# Changing a helical minibinder against an Oceanispirochaeta thioredoxin family protein

The surface covered by the binder, on a thioredoxin family protein from Oceanispirochaeta, had two parts: a largely nonpolar stretch of helix, and a neighbouring patch rich in arginine. An 88-residue minibinder lay across both, using mainly its second and third helices. All structures and outcomes here were computed, and no affinity was measured.

Target sequence: MIKLTELNDNESLKAMEHGDFSEEILNSAPYVIVIMTQSWCPDWIAQRSVLATMTGRDDLKVYYLEYDKKEYRSDFTYFKETNFSNSLIPYLRYYKNGKFEIDNNFGSRRRINNWLKA

Starting binder: MSEREREMEELEEMFEEFEEMLEELLEEYGASEEMQRFLRRLARRVYEHMREDFLELAEEDAEEFLEEEAREELREFKEFLRRNFLAQ

This is the structural model for those sequences.
Amino acid sequence: MIKLTELNDNESLKAMEHGDFSEEILNSAPYVIVIMTQSWCPDWIAQRSVLATMTGRDDLKVYYLEYDKKEYRSDFTYFKETNFSNSLIPYLRYYKNGKFEIDNNFGSRRRINNWLKA
Amino acid sequence: MSEREREMEELEEMFEEFEEMLEELLEEYGASEEMQRFLRRLARRVYEHMREDFLELAEEDAEEFLEEEAREELREFKEFLRRNFLAQ
């Protein structure tokens, strides 16, 4: 299964301050996906279902943040909507070797596998 | 009717069969009405995402998607539901 790692609050706060995730997060693997979402969202639960069934890889790290559960939820919502121009959840950003490549609002098995092969 | 429309109908039939199985599963585990509404909504979202995958496919990939990938995804989703929402 693809393991999910929760973003800690310090990394979330740094992202809001700097406009994107830190090099520590984005360079933690050759392929990084960061998922910004809310715990109640059916599409987020569907997304977890997909990731739970995919074979894990050492070159891919997937981070998530359920920002509805955080004291900074309003600030993070504003950051996501203004800096990333995305008002939907889940919101996935895909980074290769620390550089942003694509984003979407659902990472199907096919979409993720196609990105990993590109 | 075009080949694409027939293939879309096949995907819809597959999901209808899944919905029937989901209803049996919900009754078997005695899920609350609130849980049933939630799980039906979740299943619909999963299906809509599968439709998006289908619409993004190259024409030559559609048969394999329908025969293997979509069926496997629904089977895996059923097990995910059993483990995470219906166990106990």

At the start, binder F38, L42, V46, F77, F80 and F85 covered the target helix around P42, I45, A46 and S49. Acidic binder residues paired with target R109, R110 and R111, while binder R45 and H49 engaged target D43. Each mutant carried one change to the binder and was compared with the incumbent, the best design up to that point.

## 1. E76→D

Binder E76, in helix 3, packed against and hydrogen-bonded to target T53 and formed a salt bridge with target R109. With E76→D, the binder was predicted to hold the target more firmly, and the mutant became the incumbent.

Aspartate kept the packing and the salt bridge but lost the hydrogen bond, and binder F80 and F85 came away from target I45. These contacts did not explain the gain, though a shorter acid may pay less to be held in place.

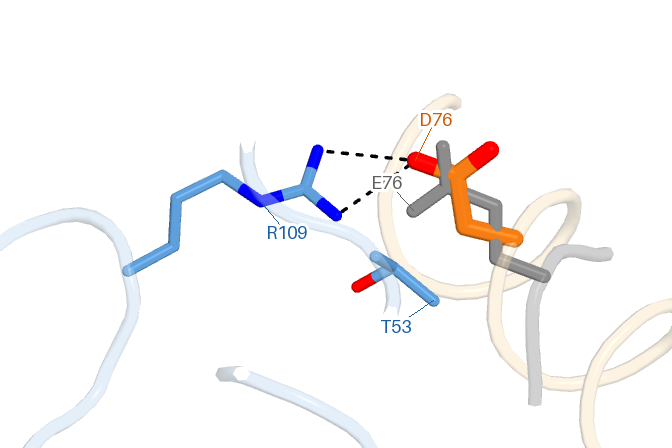
E76→D beside target T53 and R109, with the old side chain in gray, the new one in orange and target residues in blue. In every panel, a dashed line is a polar contact in that particular model; the text goes by what most predictions agree on, which may be fewer bonds.

## 2. V46→M

Binder V46, in helix 2, rested on target A46. Placed in the incumbent, V46→M left predicted binding about where it was and was not kept. Methionine reached target V50 instead, probably trading one small nonpolar contact for another.

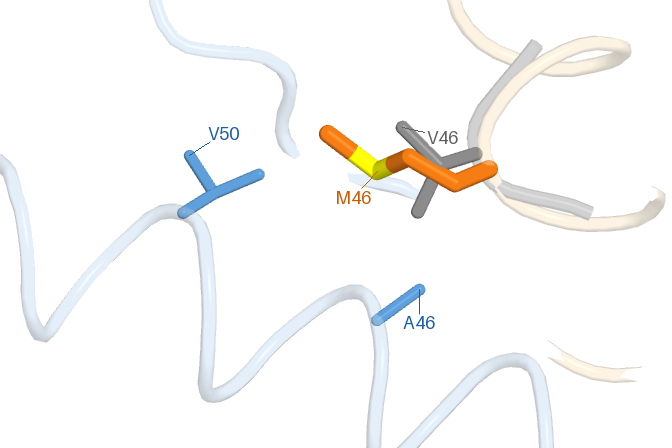
V46→M with target A46 and V50.

## 3. D53→Y

Binder D53, in helix 2, hydrogen-bonded to target S108. With D53→Y in place, the binder was expected to bind far worse, and the change was dropped.

The mutant could not be placed reliably on the target, so its contacts were unknown. A small acid suits a serine hydroxyl next to arginines, and tyrosine may have been too bulky there as well as uncharged.

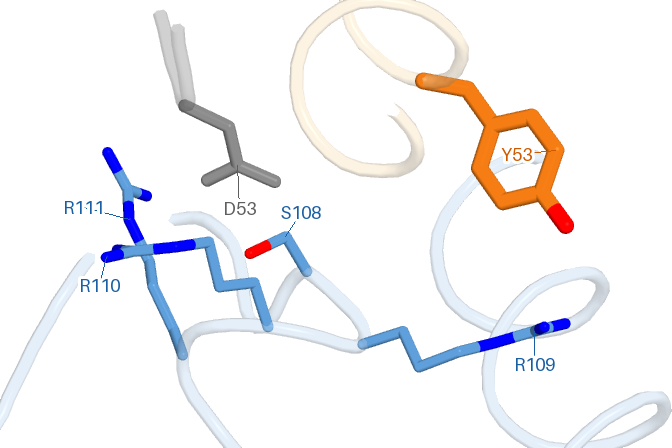
D53→Y laid onto the earlier design's pose, with target S108, R109, R110 and R111.

## 4. F65→K

Binder F65, in helix 3, lay against target R110. With F65→K, the modelled hold on the target was far weaker, and the incumbent stayed.

Lysine found no lasting partner. Binder E52 lost its salt bridge to target R111, and binder E73 left target R109. New contacts from binder D53 to target S108 and R110, and from binder F80 to target I45, did not compensate. An aromatic ring offers arginine a flat face to rest on, whereas lysine probably brought an unwelcome positive charge.

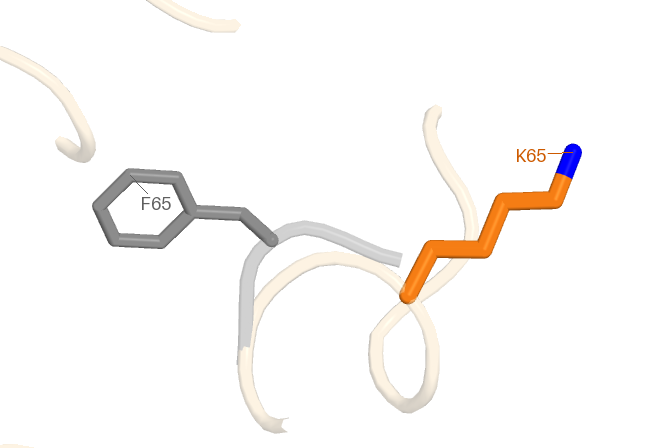
F65→K, with the old binder laid onto the new pose and no target residue near enough to draw.

## 5. F80→E

Binder F80, in helix 3, covered target S49 and A52. In the incumbent, F80→E shifted predicted binding unfavorably and was set aside.

Glutamate touched target A52 and T53 instead. Binder R41 lost contact with target P42, and the salt bridge from binder D61 to target R110 broke. A flexible, charged chain was probably a poor substitute for a broad ring over these small residues.

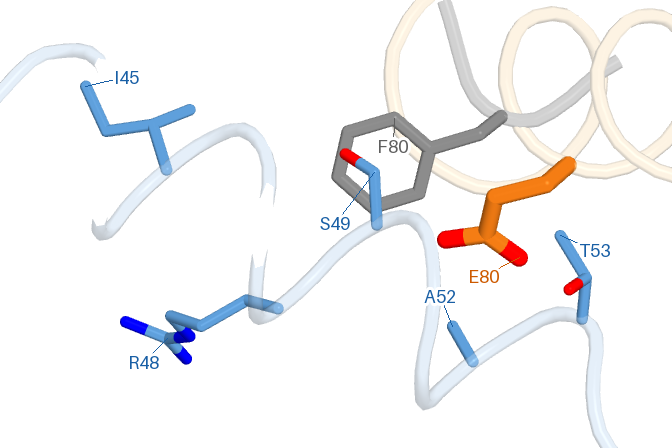
F80→E with target I45, R48, S49, A52 and T53.

## 6. E52→F

Binder E52, in helix 2, formed a salt bridge with target R111. Carrying E52→F, the binder was expected to bind much worse, so glutamate remained.

Phenylalanine packed against the same arginine without pairing with its charge. The rigid ring may have fitted poorly, but this mutant alone could not separate added bulk from lost charge.

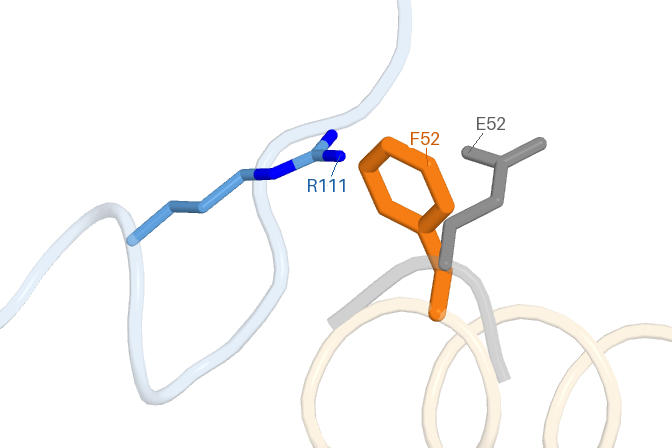
E52→F with target R111.

## 7. F77→I

Binder F77, in helix 3, packed against target S49. With F77→I, the binder was predicted to hold the target far less firmly, and the change was discarded.

Isoleucine still touched that serine, and binder F85 regained target I45, so the contacts did not account for the loss. Perhaps the ring also supported the packing between the binder's own helices.

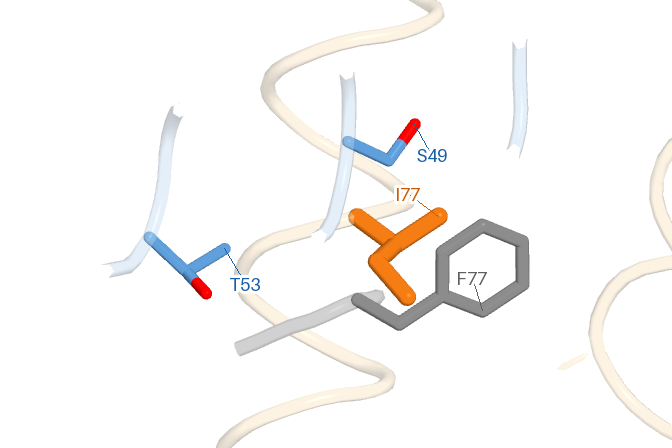
F77→I with target S49 and T53.

## 8. L42→V

Binder L42, in helix 2, sat on target I45 and A46. Introduced into the incumbent, L42→V shifted computed binding favorably. The mutant, carrying E76→D + L42→V, became the new incumbent.

Valine kept both contacts and added target P42. Binder R45 gained packing on target P42 and D43, and binder F80 reached target R48, although binder E73 left target R109. The smaller side chain probably let the binder settle closer to the target helix.

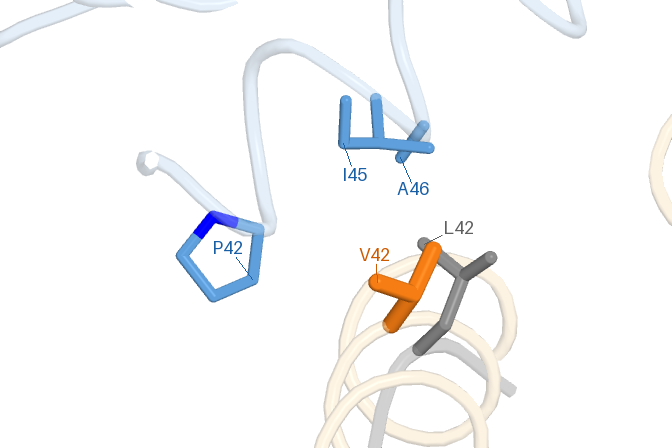
L42→V with target P42, I45 and A46.

## 9. E72→R

Binder E72, in helix 3, only grazed target R109. With E72→R in place, the binder was expected to bind about the same, and the incumbent stood. Arginine made no persistent target contact, suggesting that the position was peripheral enough to tolerate a reversed charge.

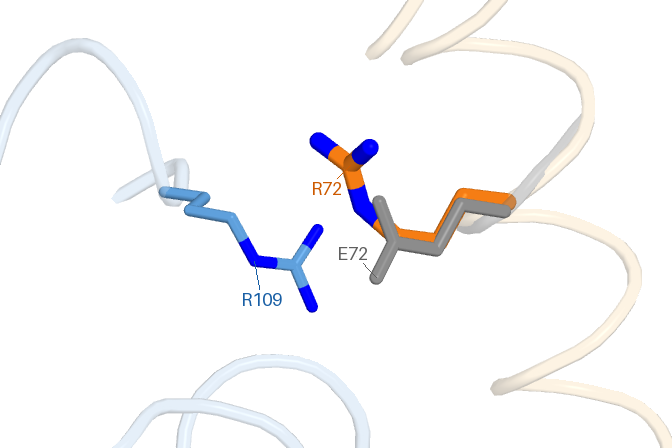
E72→R with target R109.

## 10. E56→D

Binder E56, in helix 2, formed a salt bridge with target R111. With E56→D, the predicted hold was about as firm, and the change was not adopted. The shorter acid only brushed the arginine. Binder E52 still paired with it, which may have made this bridge dispensable.

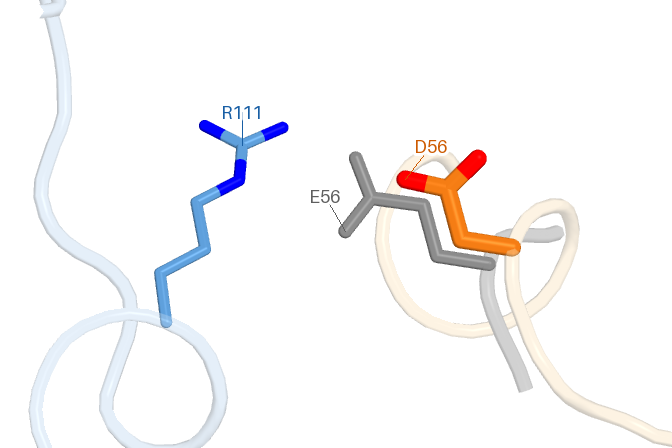
E56→D with target R111.

## 11. M1→S

Binder M1, at the chain's N-terminus, had no regular contact with the target. M1→S left modelled binding essentially unchanged and was not carried forward. Serine made no lasting contact either, as befits a position outside the interface.

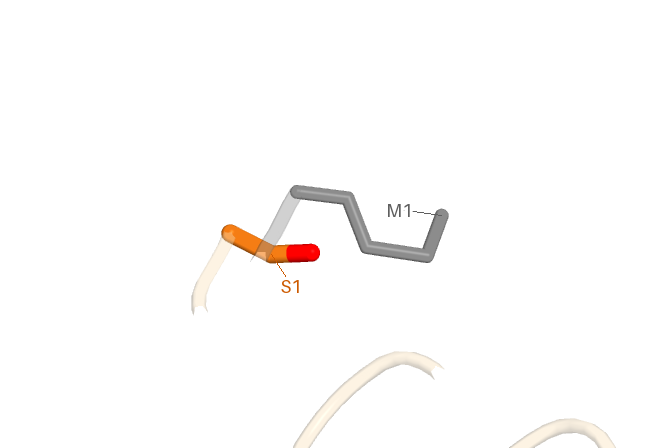
M1→S, with no target residue near enough to draw.

## 12. V46→M

Binder V46 still rested on target A46 in the incumbent that now carried V42. With V46→M in this background, the binder was expected to bind about equally well, and valine stayed.

Methionine touched both target A46 and V50, while binder D53 and F65 lost their packing on target R110. The local gain may have been offset by those losses.

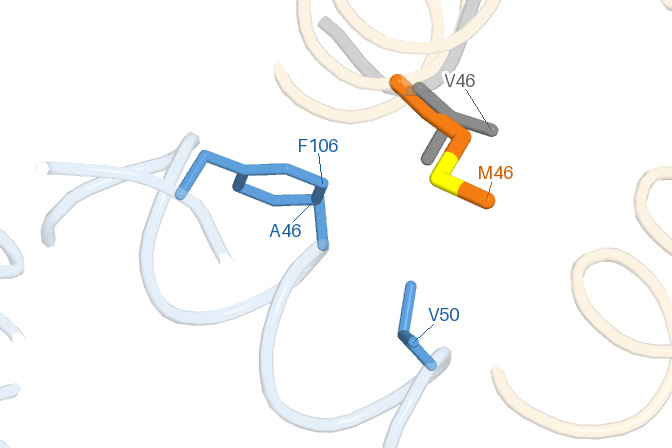
V46→M with target A46, V50 and F106.

## 13. E48→K

Binder E48, in helix 2, had no consistent partner on the target. With E48→K, the binder was predicted to hold just about as firmly, and the incumbent was retained. Lysine found no partner either, so the charge here probably mattered little to the interface.

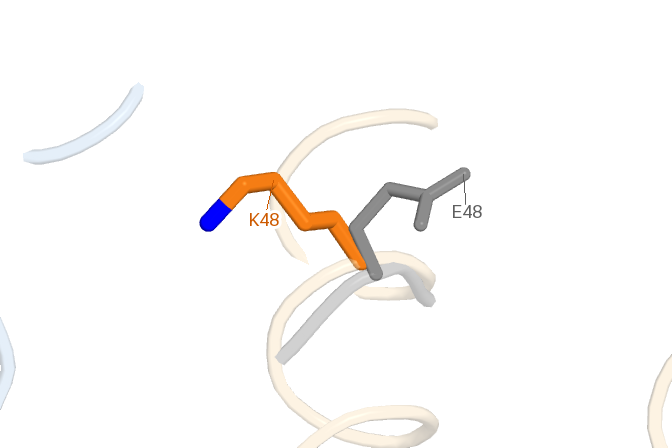
E48→K, with no target residue close enough to show.

## 14. L57→I

Binder L57, in the loop between helices 2 and 3, packed against target R110. Placed in the incumbent, L57→I left computed binding where it was and was not kept. Isoleucine preserved the contact, presumably offering the arginine a nonpolar surface of similar size.

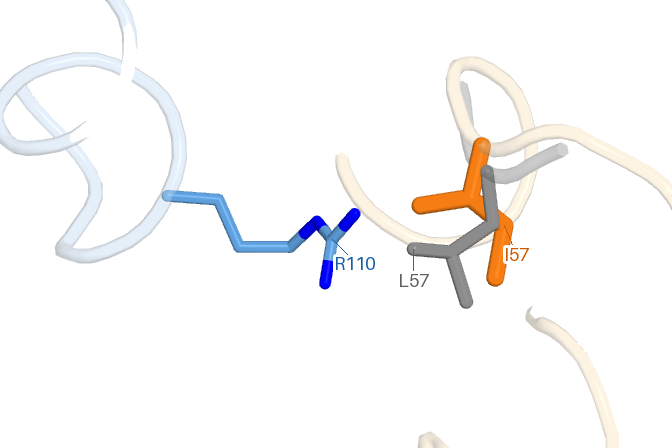
L57→I with target R110.

## 15. F80→M

In this incumbent, binder F80 spanned target I45, R48, S49 and A52. With F80→M in place, the binder was expected to bind far worse, and phenylalanine remained.

Methionine touched only target S49. Packing was also lost between binder V42 and target P42, binder R45 and target D43, and binder F85 and target I45. Binder D53 gained a salt bridge to target R111 and binder E73 touched target R109, without making up the difference. Together with F80→E, this suggested that the site needed the ring's breadth, and that being nonpolar was not enough.

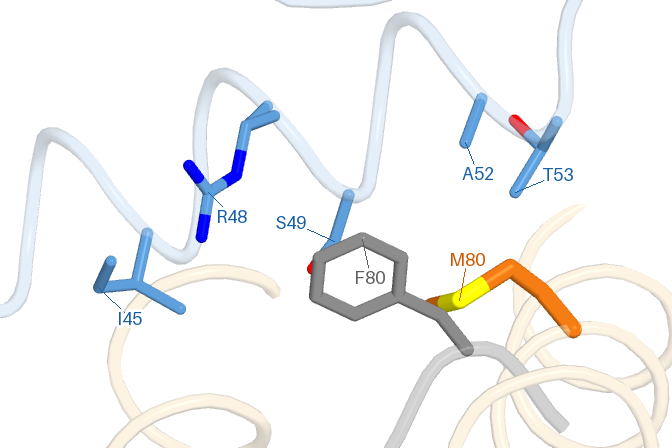
F80→M with target I45, R48, S49, A52 and T53.

## 16. E52→L

Binder E52 still formed its salt bridge with target R111. With E52→L, the modelled hold was about as firm, and the change was not taken up.

Leucine made only glancing contact with the arginine, so the bridge appeared expendable. The earlier cost of E52→F therefore more likely came from the ring's size or shape, although the two mutants were built on different incumbents.

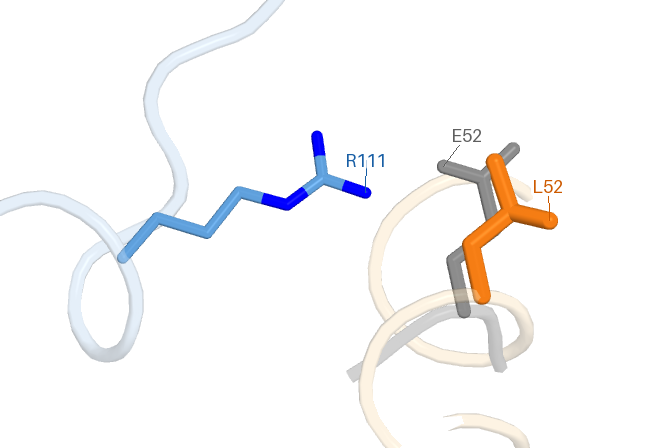
E52→L with target R111.

## 17. L57→W

Binder L57 lay against target R110, which also touched binder F65. In the incumbent, L57→W shifted predicted binding unfavorably and was dropped.

Tryptophan packed on the arginine, but binder F65 no longer did. Since isoleucine had been tolerated, the large ring probably crowded this shared site.

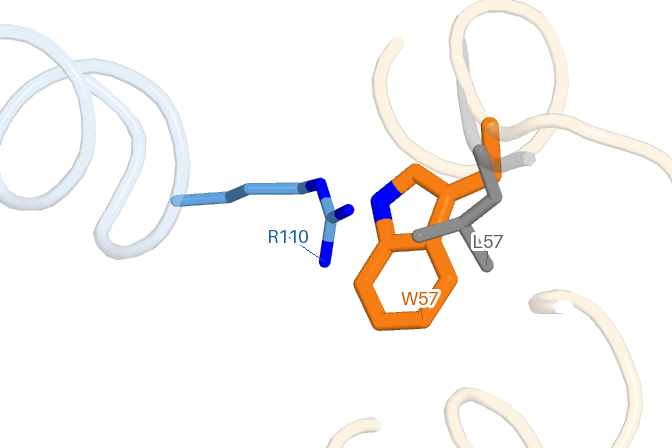
L57→W with target R110.

## 18. R41→F

Binder R41, in helix 2, made marginal contact with target P42. With R41→F in place, the binder was expected to bind about the same, and the incumbent stayed. Phenylalanine packed on the proline while binder R45 lost that packing, which looked like an even exchange.

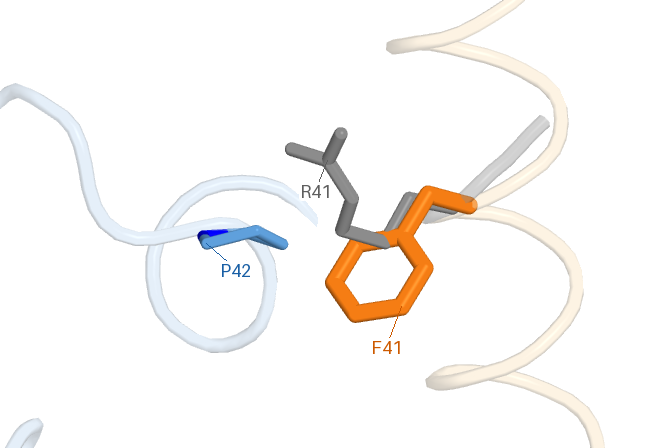
R41→F with target P42.

## The resulting design

The best design carried L42→V + E76→D. It was predicted to bind better than the start, and its interface was modelled with confidence.

Final binder: MSEREREMEELEEMFEEFEEMLEELLEEYGASEEMQRFLRRVARRVYEHMREDFLELAEEDAEEFLEEEAREELRDFKEFLRRNFLAQ

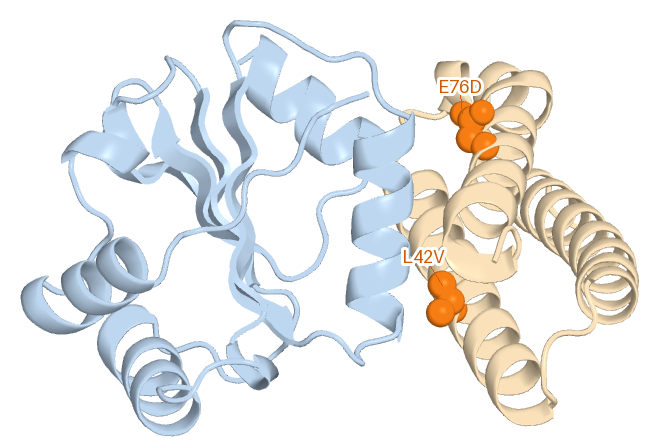
The whole final complex, with the target in pale blue, the binder in pale orange and the side chains that differ from the start as orange spheres.

## What the target wants

Over the target helix from P42 to A52, the predictions favored close nonpolar packing: a compact valine at binder position 42, valine or methionine at 46, and phenylalanines at 77 and 80. Binder F38 and F85 also covered this stretch, and binder R45 and H49 engaged target D43, but none of these was varied.

Around the target's arginines, the predictions favored aspartate at binder 76 for R109, aspartate at 53 for S108, and phenylalanine at 65 with a mid-sized aliphatic residue at 57 for R110. Binder E69 paired with target R110 but was untested. Either salt bridge to target R111, from binder 52 or 56, could be given up singly, and the changes tried at binder 1, 41, 48 and 72 made little difference.

The predictions argued against aromatic rings at binder 52, 53 and 57, a positive charge at 65, and giving up the rings at 77 and 80.